# Fitting a minibinder to an ascorbate-specific phosphotransferase IIB component

A site that mixes exposed hydrophobic side chains, a glycine-rich loop and charged residues poses an awkward chemical problem: a binder has to cover the greasy parts without leaving polar groups buried and unpaired. The target here was the ascorbate-specific phosphotransferase enzyme IIB component from Eubacteriales, and the binder was a helical protein of 85 residues.

Target sequence: MKDLNIMTVCGFGIGSSLILKMTVDSVLEKNGIHANTEPHDVTSVTDQGVDLLLVSNELYPQVKDKVSCPILIIENFVDEAEVEEKLLPKVKELAGE

Starting binder: SNLSPKEQREFVAFAQKYRPPFRRFLKRMQARRRSIGEDQVGDLVEELAREIKRDYPGEADKDIERMRGSMYEFLLEFLRAFKAQ

The predicted pose of the binder on its target:
């Protein structure tokens, strides 16, 4: 099965995006799901090779037109429960389920 | 961010290598966010370093020394992101 490419974008630099990546990785690992999750700052966002984008509310307007993939808005970057609730249905849908 | 693209990639690899103590520390920092001032970031760097060394004794020492400056910039950026929410 081909691994999904997930992009995390939050905050004004790579630091916040890394935090969200770590939360995503924890949720995926807990659920036995393999995906490639990479942190980006808003200036590095590209529509190449991205299957799902997770973004903060304040940055959503800056990325909404940069990608054609689904976008999930995450309010609390360290909240595994929020990320699990929003991420899992979408990942399962994209994996062909 | 005051980190170059190369420094950011190196820091990402560092954080991934030591993910469990890194993750635990960030959850605690987020939980205490209202009581943390930017003048405490240096102390937070040392606290994070100690937690990583506790989980990875001997293995982490050189990586921490190399990444100490990047740890500072990352934690400062992290704290600012919380306060902006």
């Amino acid at each position: 099965m081909k691994d999904l490419n997930i992009m995390t974008v939050c905050g004004f630099g790579i630091g916040s995006s890394l935090i969200l990546k770590m939360t995503v990785d924890s949720v995926l690992e807990k659920n036995g799901i393999h995906a490639n999750t990479e942190p980006h700052d808003v200036t590095s966002v590209t529509d190449q090779g991205v299957d799902l984008l997770l973004v903060s509310n304040e940055l959503y307007p800056q990325v909404k037109d940069k990608v054609s993939c689904p976008i999930l808005i995450i309010e609390n970057f360290v909240d595994e429960a929020e990320v699990e609730e929003k991420l899992l249905p979408k990942v399962k849908e994209l994996a062909g389920e | 961010s005051n980190l170059s693209p190369k420094e950011q990639r190196e820091f990402v690899a560092f954080a991934q290598k030591y993910r469990p103590p890194f993750r635990r520390f960030l959850k605690r920092m987020q939980a205490r966010r209202r009581s943390i001032g930017e003048d405490q970031v240096g102390d937070l760097v040392e606290e994070l370093a100690r937690e990583i060394k506790r989980d990875y004794p001997g293995e982490a020492d050189k990586d921490i020394e190399r990444m100490r400056g990047s740890m500072y910039e990352f934690l400062l950026e992290f704290l600012r992101a919380f306060k902006a929410q």

Every structure and outcome below reflects a computed view of the interface, not a bench measurement. Each variant was made from the best design so far, called the reference, and compared with it.

## 1. R19A

R19A, in binder helix 1, left predicted binding about the same. The arginine had rested against target M22 and formed a salt bridge with target E29, whereas alanine made no lasting contact. Binder R23 also lost its hydrogen bonds to the target. The contacts did not explain why these losses were tolerated, and the start remained the reference.

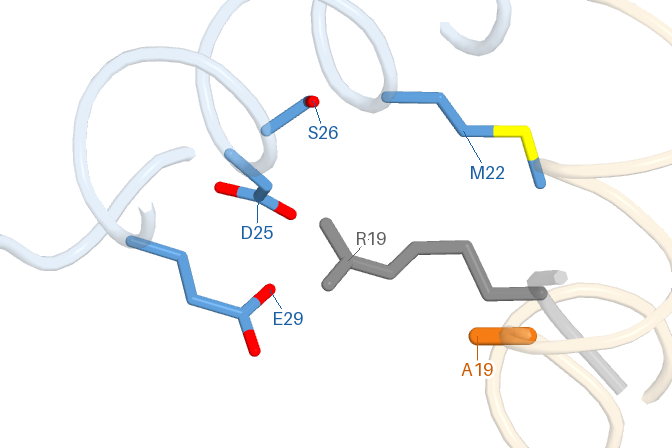
R19A with the old side chain in gray, the new one in orange, and target M22, D25, S26 and E29 in blue. Here and below, any dashes link polar atoms that lie close in one sampled model; only those that persist from model to model count as bonds in the text.

## 2. R23L

Predicted binding became stronger with R23L, one turn along the same helix. Arginine had touched target M22, hydrogen-bonded to target T23 and the V78 backbone, and paired with target E80. Leucine kept only the M22 contact, while binder R19 reached target D25 and binder A81 met target F12.

Leucine may suit the methionine surface because it costs less to strip of water and hold still than arginine does. R23L was carried forward.

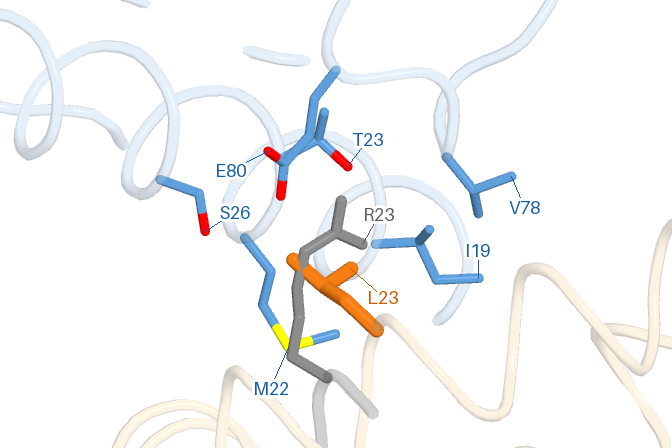
R23L beside target M22, T23, V78 and E80.

## 3. Q8A

Q8A made no appreciable difference to predicted binding. Glutamine, early in helix 1, had leaned on target I14, which alanine only grazed, and binder A81 lost target F12. Neither contact seemed to contribute much, and Q8 stayed.

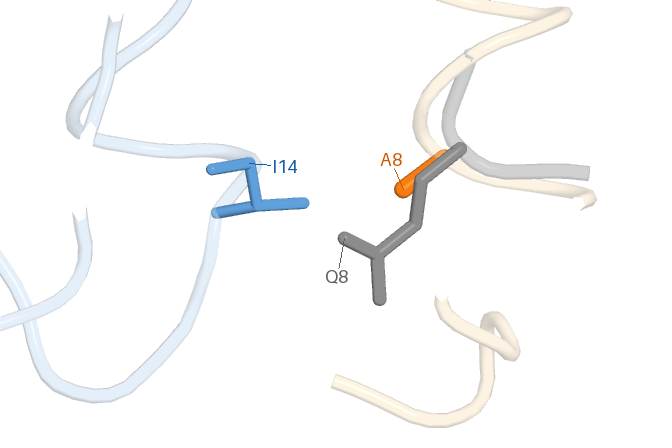
Q8A next to target I14.

## 4. K27Y

With K27Y in helix 1, predicted binding held steady. Lysine and tyrosine both lay against target V78, suggesting that the lysine's hydrocarbon stem already did what a ring could do there. The edit was not kept.

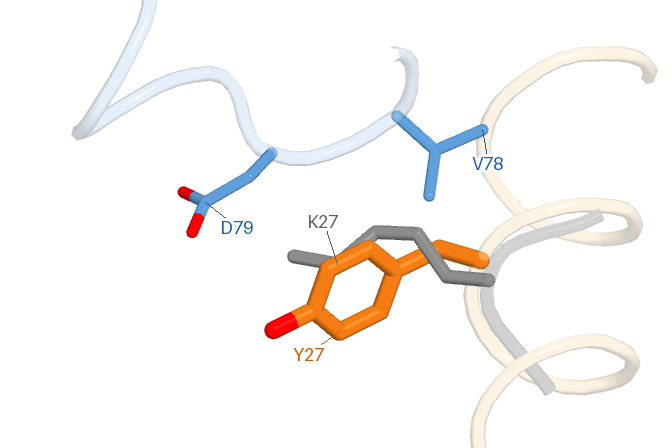
K27Y with target V78 and D79.

## 5. F78W

Enlarging a helix 3 side chain through F78W left predicted binding essentially unchanged. Phenylalanine had contacted target I19 and V78. Tryptophan retained only I19, and binder A81 lost target F12. The bigger ring brought no evident benefit, so the reference stood.

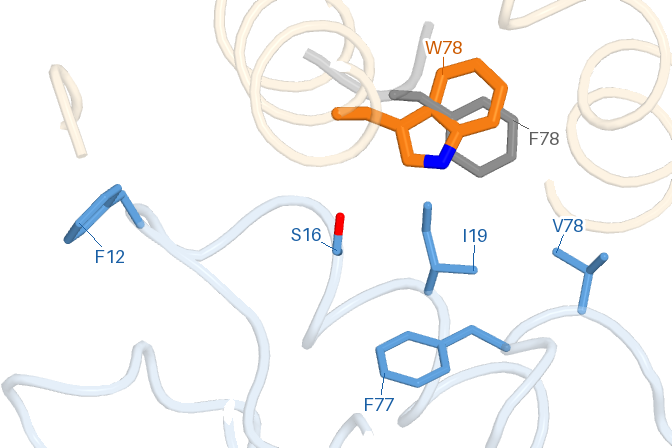
F78W among target F12, S16, I19, F77 and V78.

## 6. Q30Y

Predicted binding was much the same after Q30Y. This helix 1 glutamine had hydrogen-bonded to target N76 and touched target V78, and tyrosine packed against both without the bond. Binder F82 gained target F77 as binder F78 lost target V78. The gains and losses may have cancelled, and Q30 was retained.

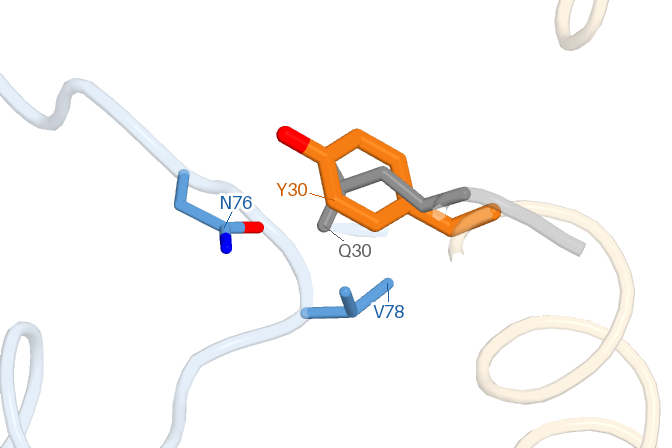
Q30Y alongside target N76 and V78.

## 7. Q16K

Q16K weakened predicted binding. Glutamine in helix 1 had hydrogen-bonded to target D25, but the lysine variant could not be placed reliably on the target, so its contacts were unknown. Although lysine might seem a natural partner for D25, target K21 was also nearby and may have repelled it. The edit was dropped.

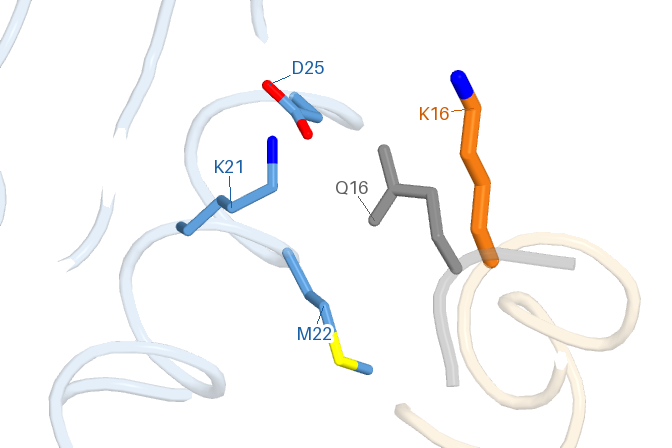
Q16K near target K21, M22 and D25.

## 8. Q16D

Q16D strengthened predicted binding. Aspartate exchanged the hydrogen bond to target D25 for a salt bridge with target K21, while binder F78 lost its contact with target V78.

The new carboxylate also sat close to the negative charge of D25. Taken with the lysine result, this suggested that K21 mattered more than D25 in setting the preferred charge here. The reference became R23L+Q16D.

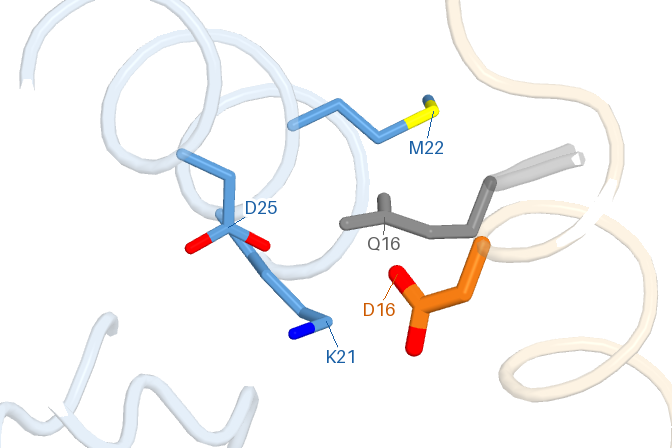
Q16D near target K21, M22 and D25.

## 9. V12F

There was no clear shift in predicted binding with V12F in helix 1. Valine had touched target L18, K21 and P39. Phenylalanine reached target I14 in place of K21, and binder D16 lost its salt bridge. The new packing possibly offset that loss, but the edit was not adopted.

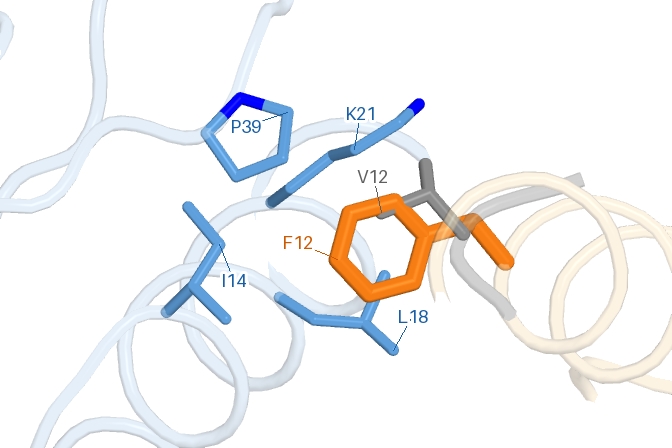
V12F with target I14, L18, K21 and P39.

## 10. R19H

R19H gave weaker predicted binding. In this reference, arginine lay along target M22 and D25, hydrogen-bonded to target S26 and paired with target E29. Histidine touched M22 and S26 and bonded to the M22 backbone, but the salt bridge disappeared, as did the contact between binder V12 and target K21. A shorter, mostly neutral side chain probably could not replace arginine's reach and charge, so R19 stayed.

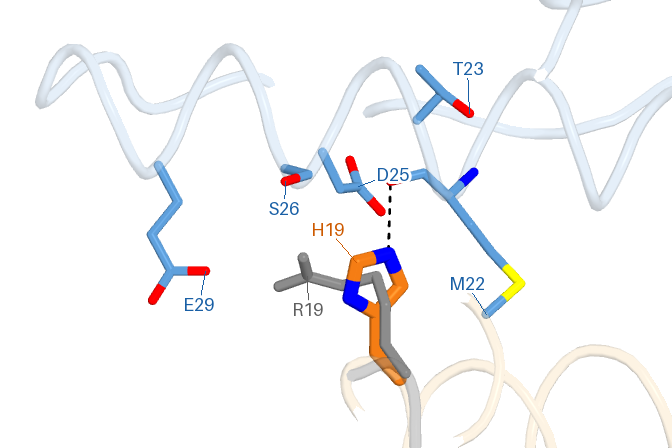
R19H beside target M22, D25, S26 and E29.

## 11. R19A

Made on the R23L+Q16D reference, R19A left predicted binding far weaker and was discarded. Arginine had spanned target M22, D25, S26 and E29, and without it the complex had no dependable modelled arrangement.

The same edit had been neutral in the starting design. Perhaps the binder relied more on R19 once the polar contacts of its R23 were gone, although position 16 had changed too and the two effects were not separated. Tolerance of an edit in one background did not guarantee it in another.

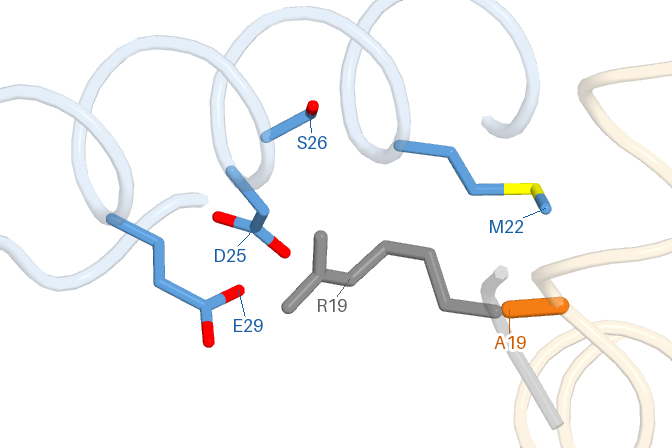
R19A beside target M22, D25, S26 and E29.

## 12. R19L

Predicted binding was weaker with R19L. Leucine preserved the packing against target M22 and D25 but could not bond to target S26 or E29. New contacts from binder L26 to target M22 and binder F78 to target V78 did not make up the difference. In this background arginine's polar tip appeared to matter as well as its stem, and it was kept.

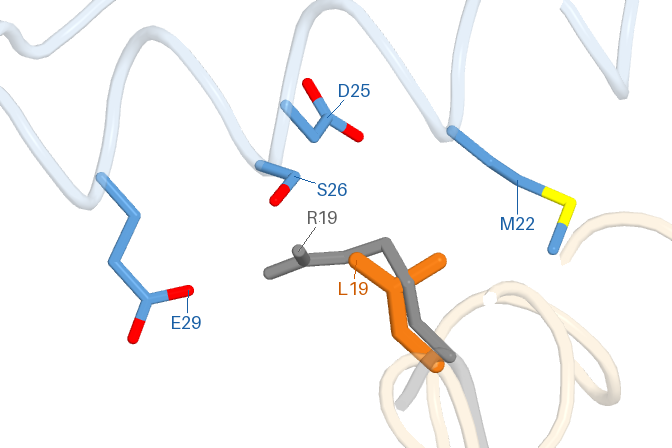
R19L beside target M22, D25, S26 and E29.

## 13. F78A

F78A made predicted binding far stronger. Phenylalanine had sat against target I19, which alanine hardly reached. Binder F82, a turn further along, now settled onto target I19 and V78, and binder Q85 hydrogen-bonded to the backbone of target E75.

The ring at position 78 may have kept the end of the binder from seating well, which would also fit the lack of gain from tryptophan. The reference became R23L+Q16D+F78A.

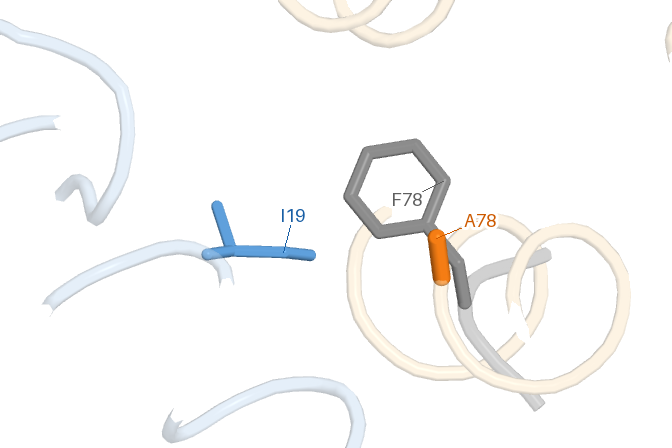
F78A next to target I19.

## 14. Q30N

Q30N had little effect on predicted binding. The shorter amide still touched target V78 but lost the hydrogen bond to target N76, and binder Q85 switched its backbone partner from target E75 to F77. As with tyrosine, the N76 bond looked dispensable. The reference was unchanged.

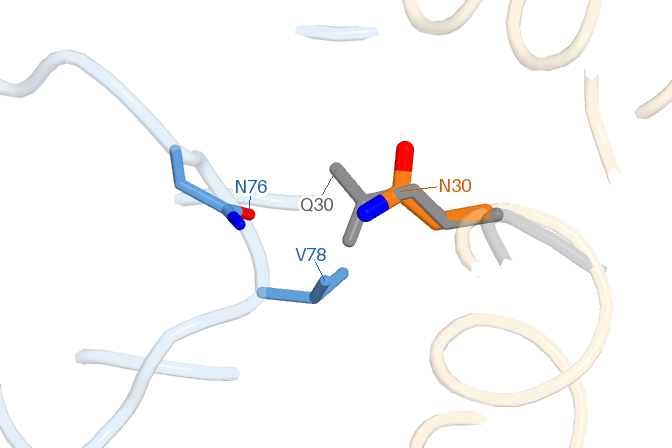
Q30N alongside target N76 and V78.

## 15. F22R

Far weaker predicted binding followed F22R in helix 1. Phenylalanine had pressed against target M22. Arginine only brushed it, and binder L23 lost its contact with that methionine too. Replacing a ring with a charge probably disrupted the hydrophobic cluster there, and the edit was rejected.

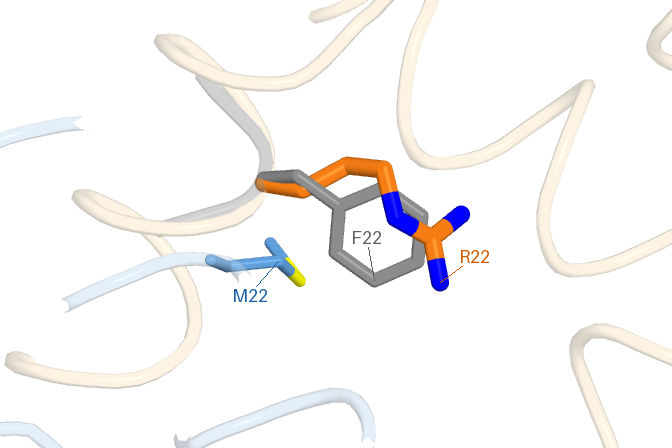
Binder edit F22R next to target M22.

## 16. L23A

L23A resulted in weaker predicted binding. Leucine had packed against target M22, whereas alanine merely skimmed target M22 and S26. Binder V12 gained target P39 and binder L26 gained target M22, without compensating. Since leucine outperformed both arginine and alanine, the position seemed to need nonpolar bulk, and L23 stayed.

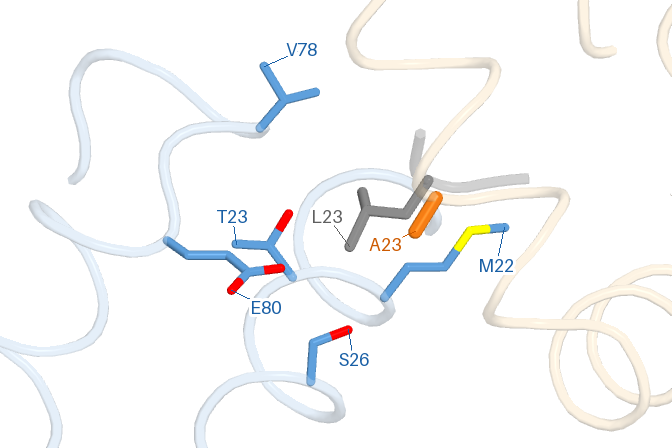
L23A with target M22, T23, S26, V78 and E80.

## 17. F11L

Predicted binding stayed about level with F11L in helix 1. Leucine took over the ring's contact with target L18, while binder A15, L26 and F74 gained contacts with target M22. Aromaticity seemed unnecessary here, but the edit offered no advantage and was not kept.

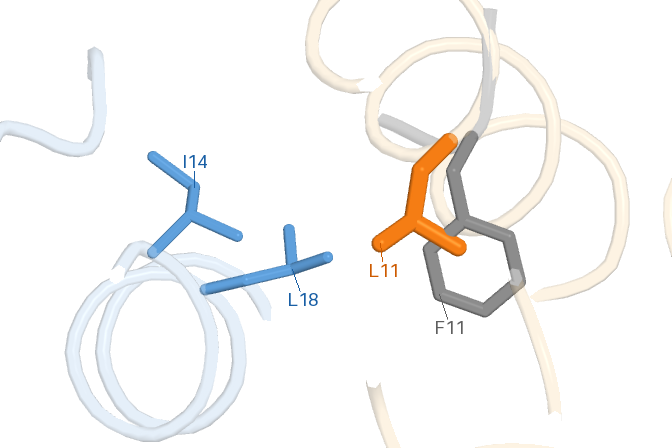
F11L near target I14 and L18.

## What this target wants from a binder

The best design was R23L+Q16D+F78A, with a confidently modelled interface and far stronger predicted binding than the start.

Its sequence: SNLSPKEQREFVAFADKYRPPFLRFLKRMQARRRSIGEDQVGDLVEELAREIKRDYPGEADKDIERMRGSMYEFLLEALRAFKAQ

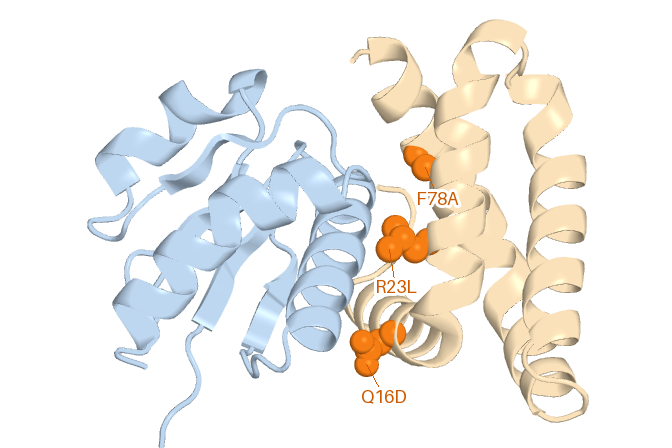
The whole final complex, with the target in pale blue, the binder in pale orange and the side chains changed by R23L+Q16D+F78A as orange spheres.

The predictions favored a hydrophobic face over target L18, I19 and M22. On binder helix 1, that meant phenylalanine at 22 and leucine at 23 against the methionine, with either phenylalanine or leucine at 11. On helix 3, they favored a small residue at 78, with binder F74 and F82 covering target I19 and binder E77 bonding to the backbone of target G15, though those three binder residues were never varied.

Beside that face, they favored arginine at binder position 19, reaching target E29, and aspartate at 16. The aspartate's salt bridge to target K21 was absent from the final model, so the reason for its benefit remained uncertain. Binder positions 8, 12, 27 and 30 tolerated the substitutions tried.

The predictions argued against lysine at binder position 16, arginine at 22 or 23, alanine at 23, a bulky ring at 78, and replacing R19 once L23 and D16 were in place.